Student: Which surface does this nanobody cover? The target is an acyl carrier protein from Enterobacterales.

Target sequence: MSQVTDTAVRDFVKNELPLVTTLFLKKVDVDDQFALQELHEADDLAEMAAKYFSRFNVQSAPFSLENYFPWKTPTLLCRKPINQDKKPLTINMFIESARAGKWLYG

Starting binder: QVQLVESGGGLVQPGGSLRLSCAASGFTLSGYTNIWVRQAPGKGPEWIAYIYGGYIITRDDSTKGRFTISRDNAKNTLYLQMTSLKPEDTALYYCARKDVNGPGIDYRGPGTQVTVSS

Co-folded model of the target and the binder:
């Protein structure tokens, strides 16, 4: 049951977020530990999260978008890693919170 | 001064193609999130596709495979290639910019009208 639930959450998160490609139109896929803010705007992640809380009956407090955004993203002029001062938001966090029935991370 | 100016709209028959352009001045497109938005009469604005952090994000399932966003950094110009146009695509199309870390659109162009009709 937890393994089926984990796969269901992962598939939901990936399917509720827009299609992402490189500038060469190559599809981008991510693992459960990848920071979703690297690929997605705050509005898209907030919309997906709202659907997730309803779909998996997960208590949304204390979820707050301000814990995850603004996220510093590289431009074409900056190729070095950026030191983030916000929490990563990952698929694993959605999986763990679904197991708990409430958002675990703030 | 920040400016976004769209062109390439017009009247086209169903099944036709259009290429929209958005010329940016006063800033460099690659430093921001670049967005194509459409707004049909009586409907709210709809983000079609955008370039974020060097990635292309495509939102609207009704436009999948038919609309392609691209950017020419040398010309500081954003494009929307539209194919297989349908009457439902009739809308005002405008480009917009957003600070990659900001809360929303801070500048948008006046738009270019696309009308798909037989």
């Amino acid at each position: 049951m937890s393994q089926v639930t984990d796969t269901a959450v992962r598939d939901f998160v990936k399917n509720e977020l827009p299609l992402v490609t490189t500038l060469f139109l190559k599809k981008v896929d991510v693992d459960d530990q990848f920071a979703l803010q690297e690929l997605h705007e705050a509005d898209d992640l907030a919309e997906m999260a709202a659907k997730y809380f309803s779909r998996f009956n997960v208590q949304s407090a204390p979820f707050s978008l301000e814990n995850y955004f603004p996220w510093k993203t590289p431009t074409l002029l900056c190729r070095k890693p950026i030191n983030q001062d916000k929490k990563p938001l990952t698929i694993n966090m959605f999986i763990e919170s679904a197991r708990a029935g409430k958002w675990l991370y703030g | 001064q920040v400016q976004l100016v769209e062109s390439g709209g017009g009247l086209v028959q169903p099944g036709g193609s259009l290429r929209l352009s958005c010329a940016a001045s006063g800033f460099t497109l690659s430093g921001y999130t670049n967005i194509w938005v459409r707004q049909a009469p009586g409907k709210g604005p709809e983000w079609i596709a955008y370039i974020y952090g060097g990635y292309i994000i495509t939102r609207d399932d009704s436009t999948k495979g038919r609309f392609t966003i691209s950017r020419d950094n040398a010309k500081n110009t954003l494009y929307l290639q539209m194919t297989s146009l349908k009457p439902e695509d009739t809308a005002l199309y405008y480009c917009a910019r957003k600070d990659v870390n900001g809360p929303g659109i801070d500048y948008r162009g006046p738009g270019t009208q696309v009308t798909v009709s037989s």

Tutor: It covers an acidic stretch around target E41 and D44, a strand and its greasy flanks from P18 to L23, and a loop from P70 to L76. Numbering is sequential along each chain and follows no antibody scheme. All structures and mutation effects here are computed predictions, not measurements.

Student: The first round is R59->N in the binder. Before I order it, does it hurt binding?

Tutor: Yes, predicted binding suffers badly. Binder R59, in CDR2, rests against target P18 and forms salt bridges with D44 and E47. The variant has no reliable pose, plausibly because short, neutral asparagine cannot pair with those acids in the same way.

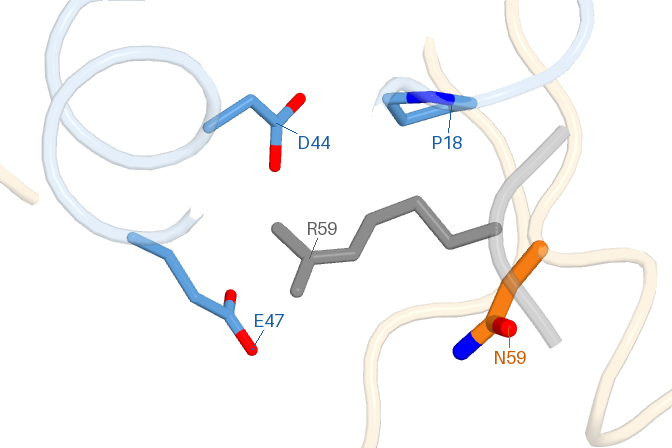
R59->N overlaid on the parent's pose, with the old side chain gray, the new one orange and target P18, D44 and E47 blue. Throughout, dashed lines are the polar contacts of just the one model drawn; a bond that most other predictions lack is treated as absent in the text.

Student: Does T33->R with I51->W weaken or strengthen binding?

Tutor: It weakens predicted binding greatly. Binder T33, in CDR1, hydrogen-bonds to target E41, while I51, in CDR2, touches target L23. No convincing arrangement emerges afterwards. Either bulky replacement might crowd the interface, even though arginine's charge suits an acid.

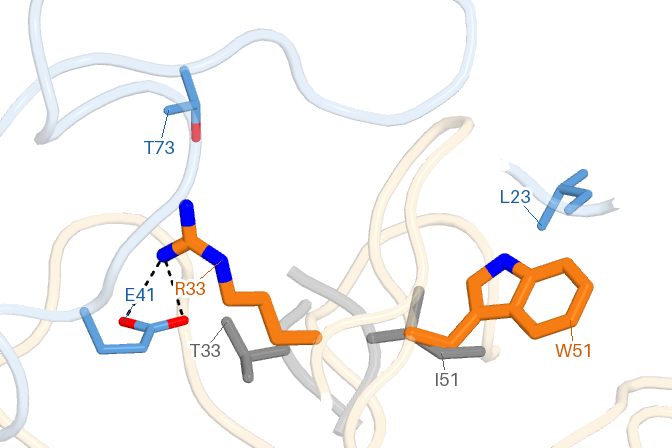
T33->R and I51->W with target L23, E41 and T73.

Student: Could R59->Y boost affinity?

Tutor: No, it is expected to reduce it sharply. The binder can no longer be placed with confidence. Tyrosine offers more bulk than asparagine yet also fails, suggesting that target D44 and E47 favor arginine's positive charge.

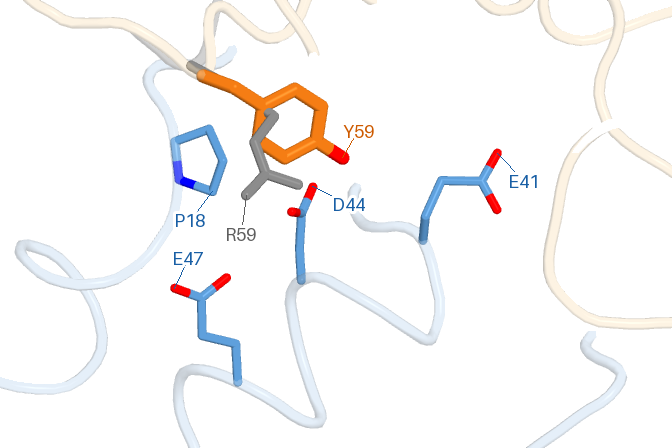
R59->Y on the parent's pose, with target P18, E41, D44 and E47.

Student: Could I57->Y with R59->N weaken the interaction?

Tutor: Yes, severely, by prediction. Binder I57, in CDR2, shares target P18 with binder R59, and the new contacts are uncertain. R59->N is already damaging alone, so we learn only that the tyrosine does not rescue it.

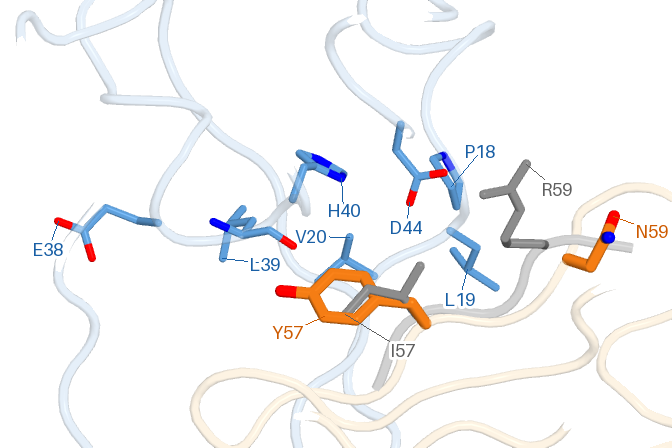
I57->Y and R59->N on the parent's pose, near target P18, V20, L39 and D44.

Student: Does Y50->H help or hurt?

Tutor: It hurts in the prediction, though less than the preceding mutations. Binder Y50, in CDR2, lies against target E41 and hydrogen-bonds to D44. Histidine yields no dependable pose; its shorter side chain may be unable to do both jobs.

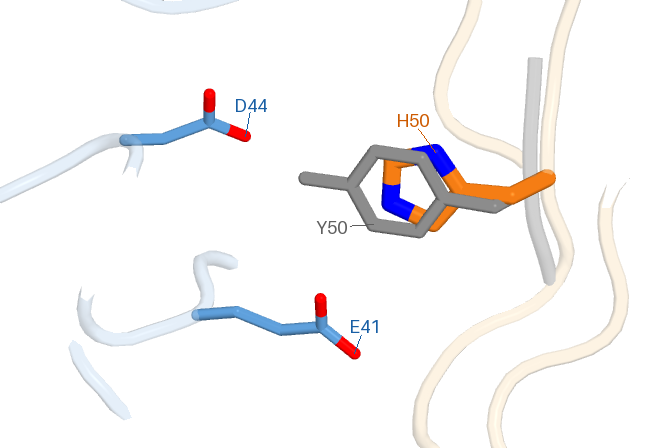
Y50->H with target E41 and D44.

Student: Before K98->R with G102->Y goes on my order sheet, does binding suffer?

Tutor: Yes, a large loss is predicted. In CDR3, binder K98 forms a salt bridge with target E41, while binder G102 has no consistent partner. The variant's placement is unresolved. Arginine keeps the charge, so its shape or the replacement of flexible glycine could be responsible.

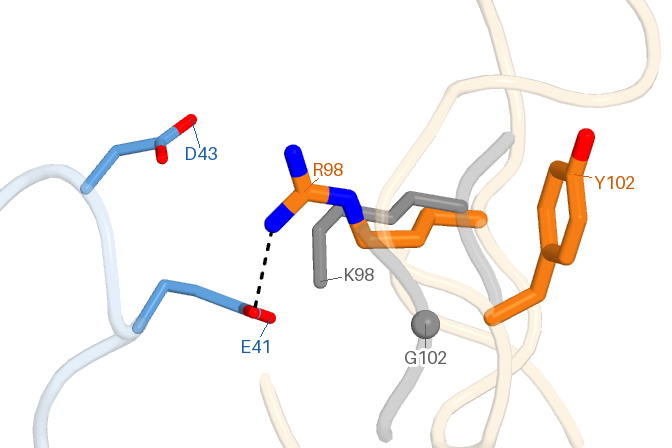
K98->R and G102->Y with target E41 and D43.

Student: Does T33->H with I56->S strengthen or weaken binding?

Tutor: It weakens modelled binding considerably. Binder I56, in CDR2, pairs its backbone with target T21 and leans on L23. Serine would offer that leucine little greasy surface, and histidine may not reproduce threonine's bond to target E41. Without a trustworthy pose, both remain guesses.

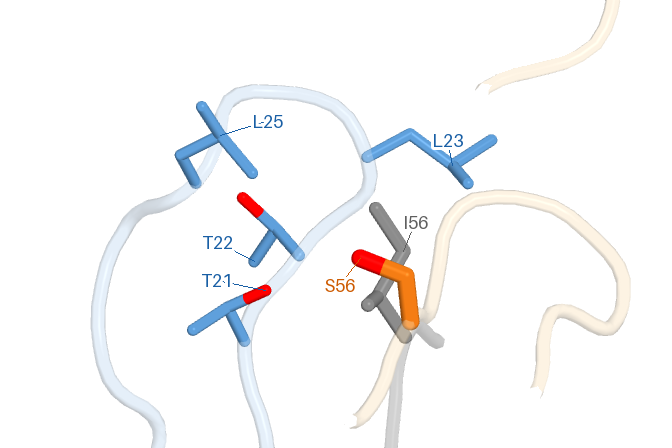
I56->S on the parent's pose, with target T21, T22, L23 and L25.

Student: Could Y55->F with I56->W improve affinity?

Tutor: No, predicted affinity falls steeply. Binder Y55, in CDR2, nestles among target V20, V28 and L39. Phenylalanine removes its hydroxyl, tryptophan adds bulk near target L23, and no clear pose remains. Staying hydrophobic is apparently not enough.

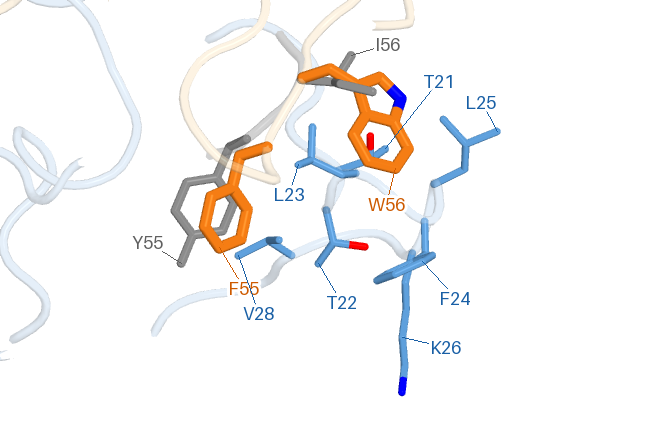
Y55->F and I56->W on the parent's pose, near target T21, L23, L25 and V28.

Student: Could Y55->V with R59->H loosen the interaction?

Tutor: Yes, it is predicted to be much weaker. The new contacts cannot be trusted, but valine would fill less of the hydrophobic patch around target V20, and mostly neutral histidine seems a poor substitute for arginine's salt bridges.

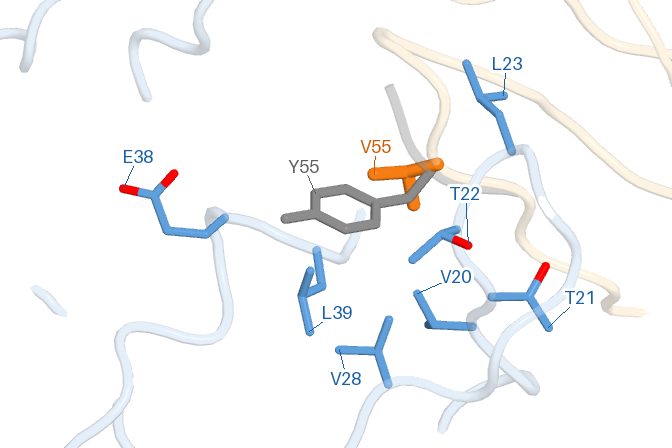
Y55->V on the parent's pose, near target V20, V28 and L39.

Student: Does G31->N with I56->Y help or hurt?

Tutor: It hurts predicted binding badly. Binder G31, in CDR1, only grazes target T75, whereas binder I56 sits against the target strand. The variant has no settled placement. An aromatic at 56 may fit poorly, though the asparagine could contribute.

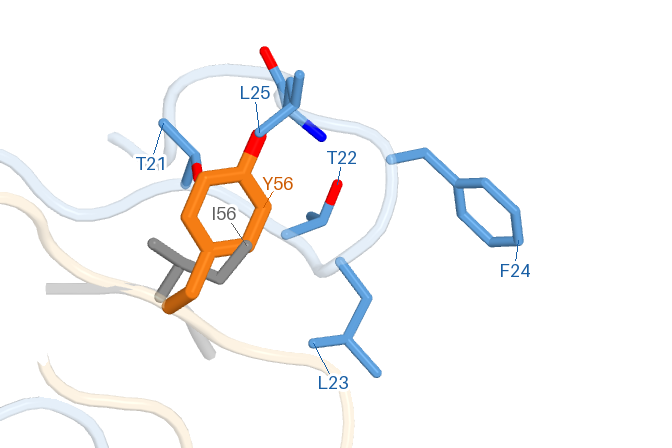
I56->Y on the parent's pose, with target T21 through L25.

Student: If I order I56->K alone, will binding suffer?

Tutor: Yes, heavily, according to the prediction. No credible pose replaces isoleucine's contact with target L23. Lysine's backbone could still pair with target T21, so the site probably prefers a compact hydrophobic side chain, consistent with the serine, tryptophan and tyrosine variants.

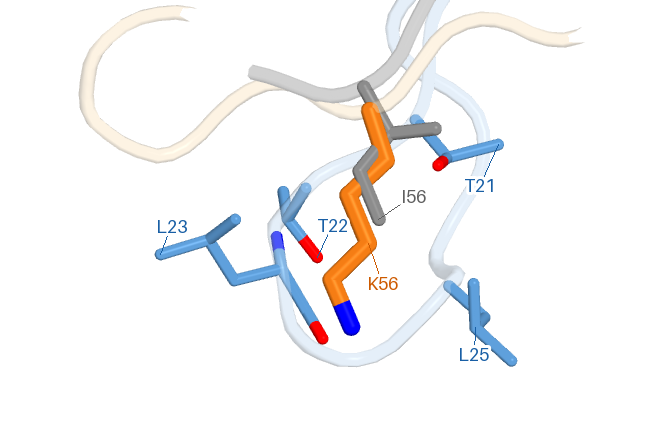
I56->K on the parent's pose, with target T21, T22, L23 and L25.

Student: Does I57->V with T58->H weaken or strengthen binding?

Tutor: It strengthens predicted binding, and both mutations enter the parent sequence. Binder V57 keeps the contact with target P18 and adds V20. Its CDR2 neighbor H58 retains threonine's backbone bond to target L19, while also lying against L19 and T21 and hydrogen-bonding to T21. Fuller coverage of the strand may explain the gain, but neither mutation can take sole credit.

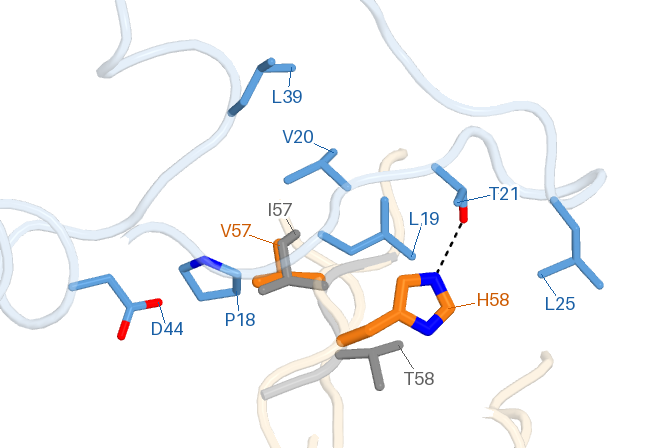
I57->V and T58->H near target P18, L19, V20 and T21.

Student: Could Y50->F with N101->S boost this parent's affinity?

Tutor: No, a large drop is expected. Phenylalanine lacks the hydroxyl that binder Y50 can offer target D44. Binder N101, in CDR3, touches target P70 and bonds to the W71 backbone, which serine may be too short to reach. The pose becomes uncertain, and either loss could matter.

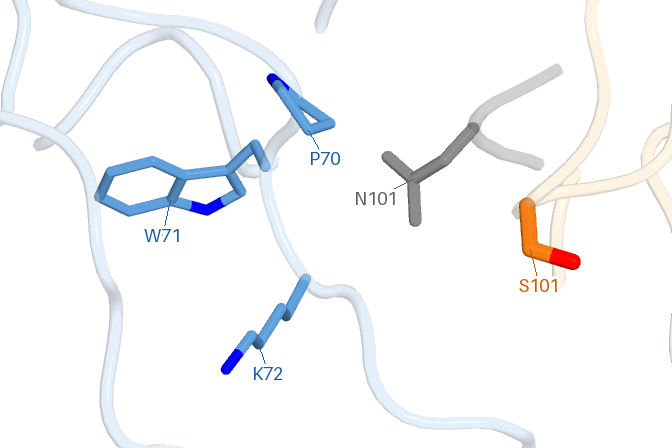
N101->S on the parent's pose, with target P70, W71 and K72.

Student: Could G31->D weaken the interaction?

Tutor: Unlikely; it is predicted to strengthen it, and joins the parent sequence. Where glycine has no stable contact, binder D31 makes a backbone-to-backbone bond with target L76 and touches L77. The binder shifts, bringing its Y32 onto target T75 and its framework W47 onto target E41. Binder Y50 trades its bond to target D44 for the L39 backbone, and binder Y52 releases target Q37 and L39. With no salt bridge from the aspartate, the benefit may come from this repositioning.

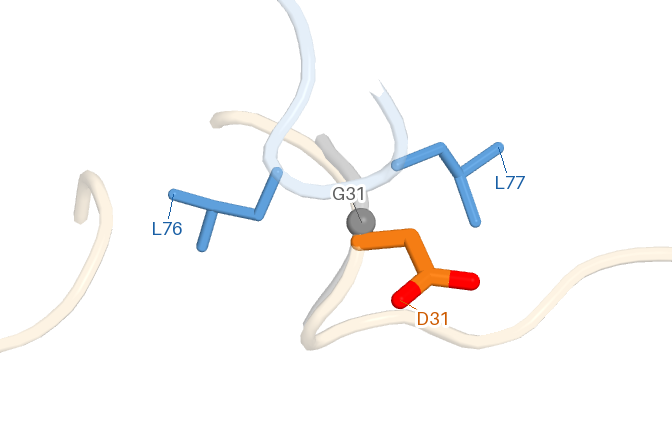
G31->D with target L76 and L77, the old binder overlaid on the new pose.

Student: Does I56->V with H58->V help or hurt?

Tutor: It hurts predicted binding. Binder V56 keeps isoleucine's contacts. Binder V58 still holds target L19 but loses histidine's packing and hydrogen bond with target T21. That loss is the likelier cause, and a new contact between binder framework K64 and target L19 apparently does not compensate.

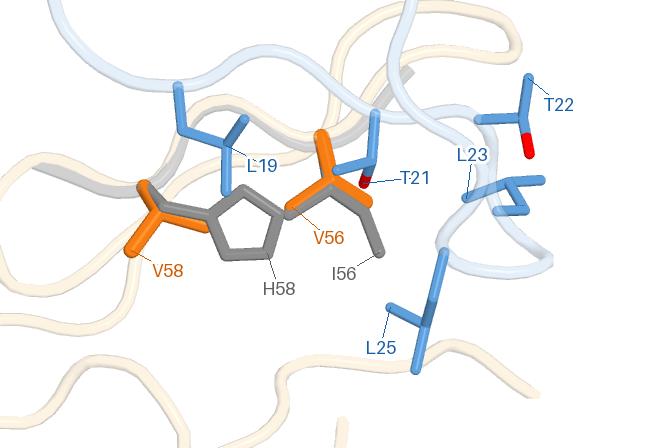
I56->V and H58->V near target L19, T21 and L23.

Student: Before I order D31->L with Y52->R, does the pair hurt binding?

Tutor: No, it is predicted to help, and both pass into the parent sequence. Binder Y52, in CDR2, touches target T73 and bonds to the P74 backbone. Arginine instead forms a salt bridge with target E41 and hydrogen-bonds to T73 and the backbones of Q37 and W71. Binder L31 gives up target L76 and L77 and merely brushes T75.

The pose moves again. Binder T33 regains target E41, binder W47 moves from target E41 to D43, and binder Y32 and Y50 let go of target T75 and L39, respectively. Arginine seems well suited to this oxygen-rich site, although its effect is not separated from leucine's.

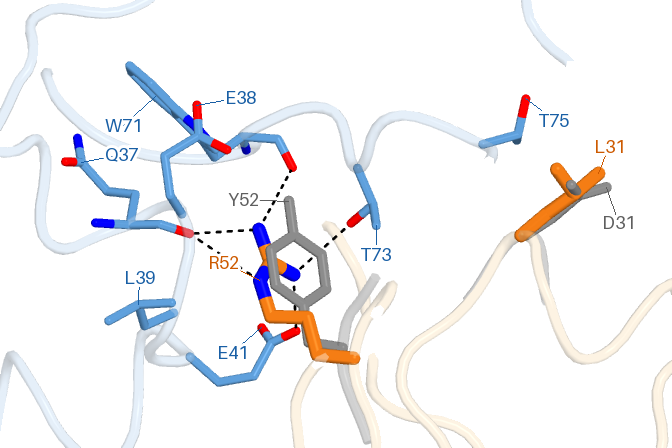
Y52->R and D31->L near target Q37, E41, W71, T73 and T75, the old binder overlaid on the new pose.

Student: Does R52->K with H58->N weaken or strengthen binding?

Tutor: It weakens computed binding greatly. Binder K52 keeps the salt bridge to target E41 and lies along L39 and H40, but loses the bonds to Q37, W71 and T73. Binder N58 keeps only the backbone bond to target L19. Binder I51 and K64 also leave target L23 and L19, while binder L31 settles on target T75. Charge and backbone pairing alone appear insufficient.

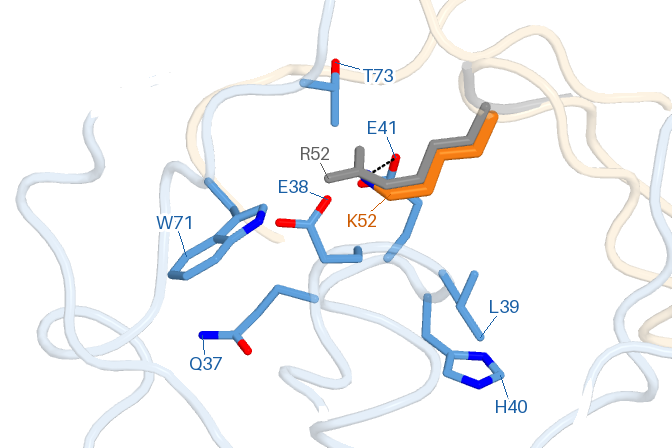
R52->K near target Q37, L39, H40, E41, W71 and T73.

Student: Could R52->Y with H58->Y boost affinity?

Tutor: No, it is expected to reduce it sharply. Binder Y58 preserves histidine's contacts, but Y52 exchanges arginine's polar network for a contact with target L76. Binder V57 gains target V20, while P103, in CDR3, loses target L65. The contacts point toward losing arginine as the cause, without proving it.

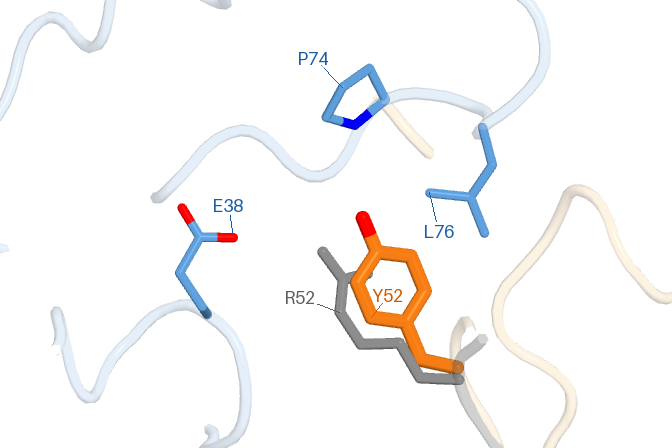
R52->Y with target E38, P74 and L76, the old binder overlaid on the new pose.

Student: Which design comes out best overall?

Tutor: The one carrying G31->L, Y52->R, I57->V and T58->H relative to the start. It is predicted to bind far better, with a confidently modelled interface.

Its sequence: QVQLVESGGGLVQPGGSLRLSCAASGFTLSLYTNIWVRQAPGKGPEWIAYIRGGYIVHRDDSTKGRFTISRDNAKNTLYLQMTSLKPEDTALYYCARKDVNGPGIDYRGPGTQVTVSS

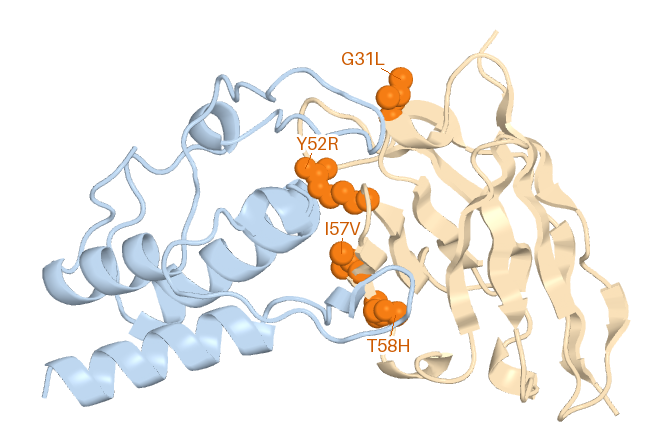
The whole final complex, with the target pale blue, the binder pale orange and side chains that differ from the start as orange spheres.

Student: So what does this target want from a binder?

Tutor: The predictions favor a CDR2 that runs along the target strand, pairing the backbones of binder G54, I56 and H58 with target L23, T21 and L19. They favor compact hydrophobic side chains at binder 51, 56 and 57, tyrosine at 55, and a ring at 58 that can both cover and hydrogen-bond to target T21.

At the acidic stretch, they favor long positive side chains and hydroxyls: binder R52 and T33 at target E41, binder R59 and Y50 at target D44, and binder K98 at target D43. Binder 31 is more permissive, appearing as aspartate or leucine in improved designs.

The clearest things to avoid are neutral replacements for binder R59, lysine at 56 and histidine at 50. Paired mutations also argue, less directly, against added bulk at 33, 51 and 56, and against giving up arginine at 52.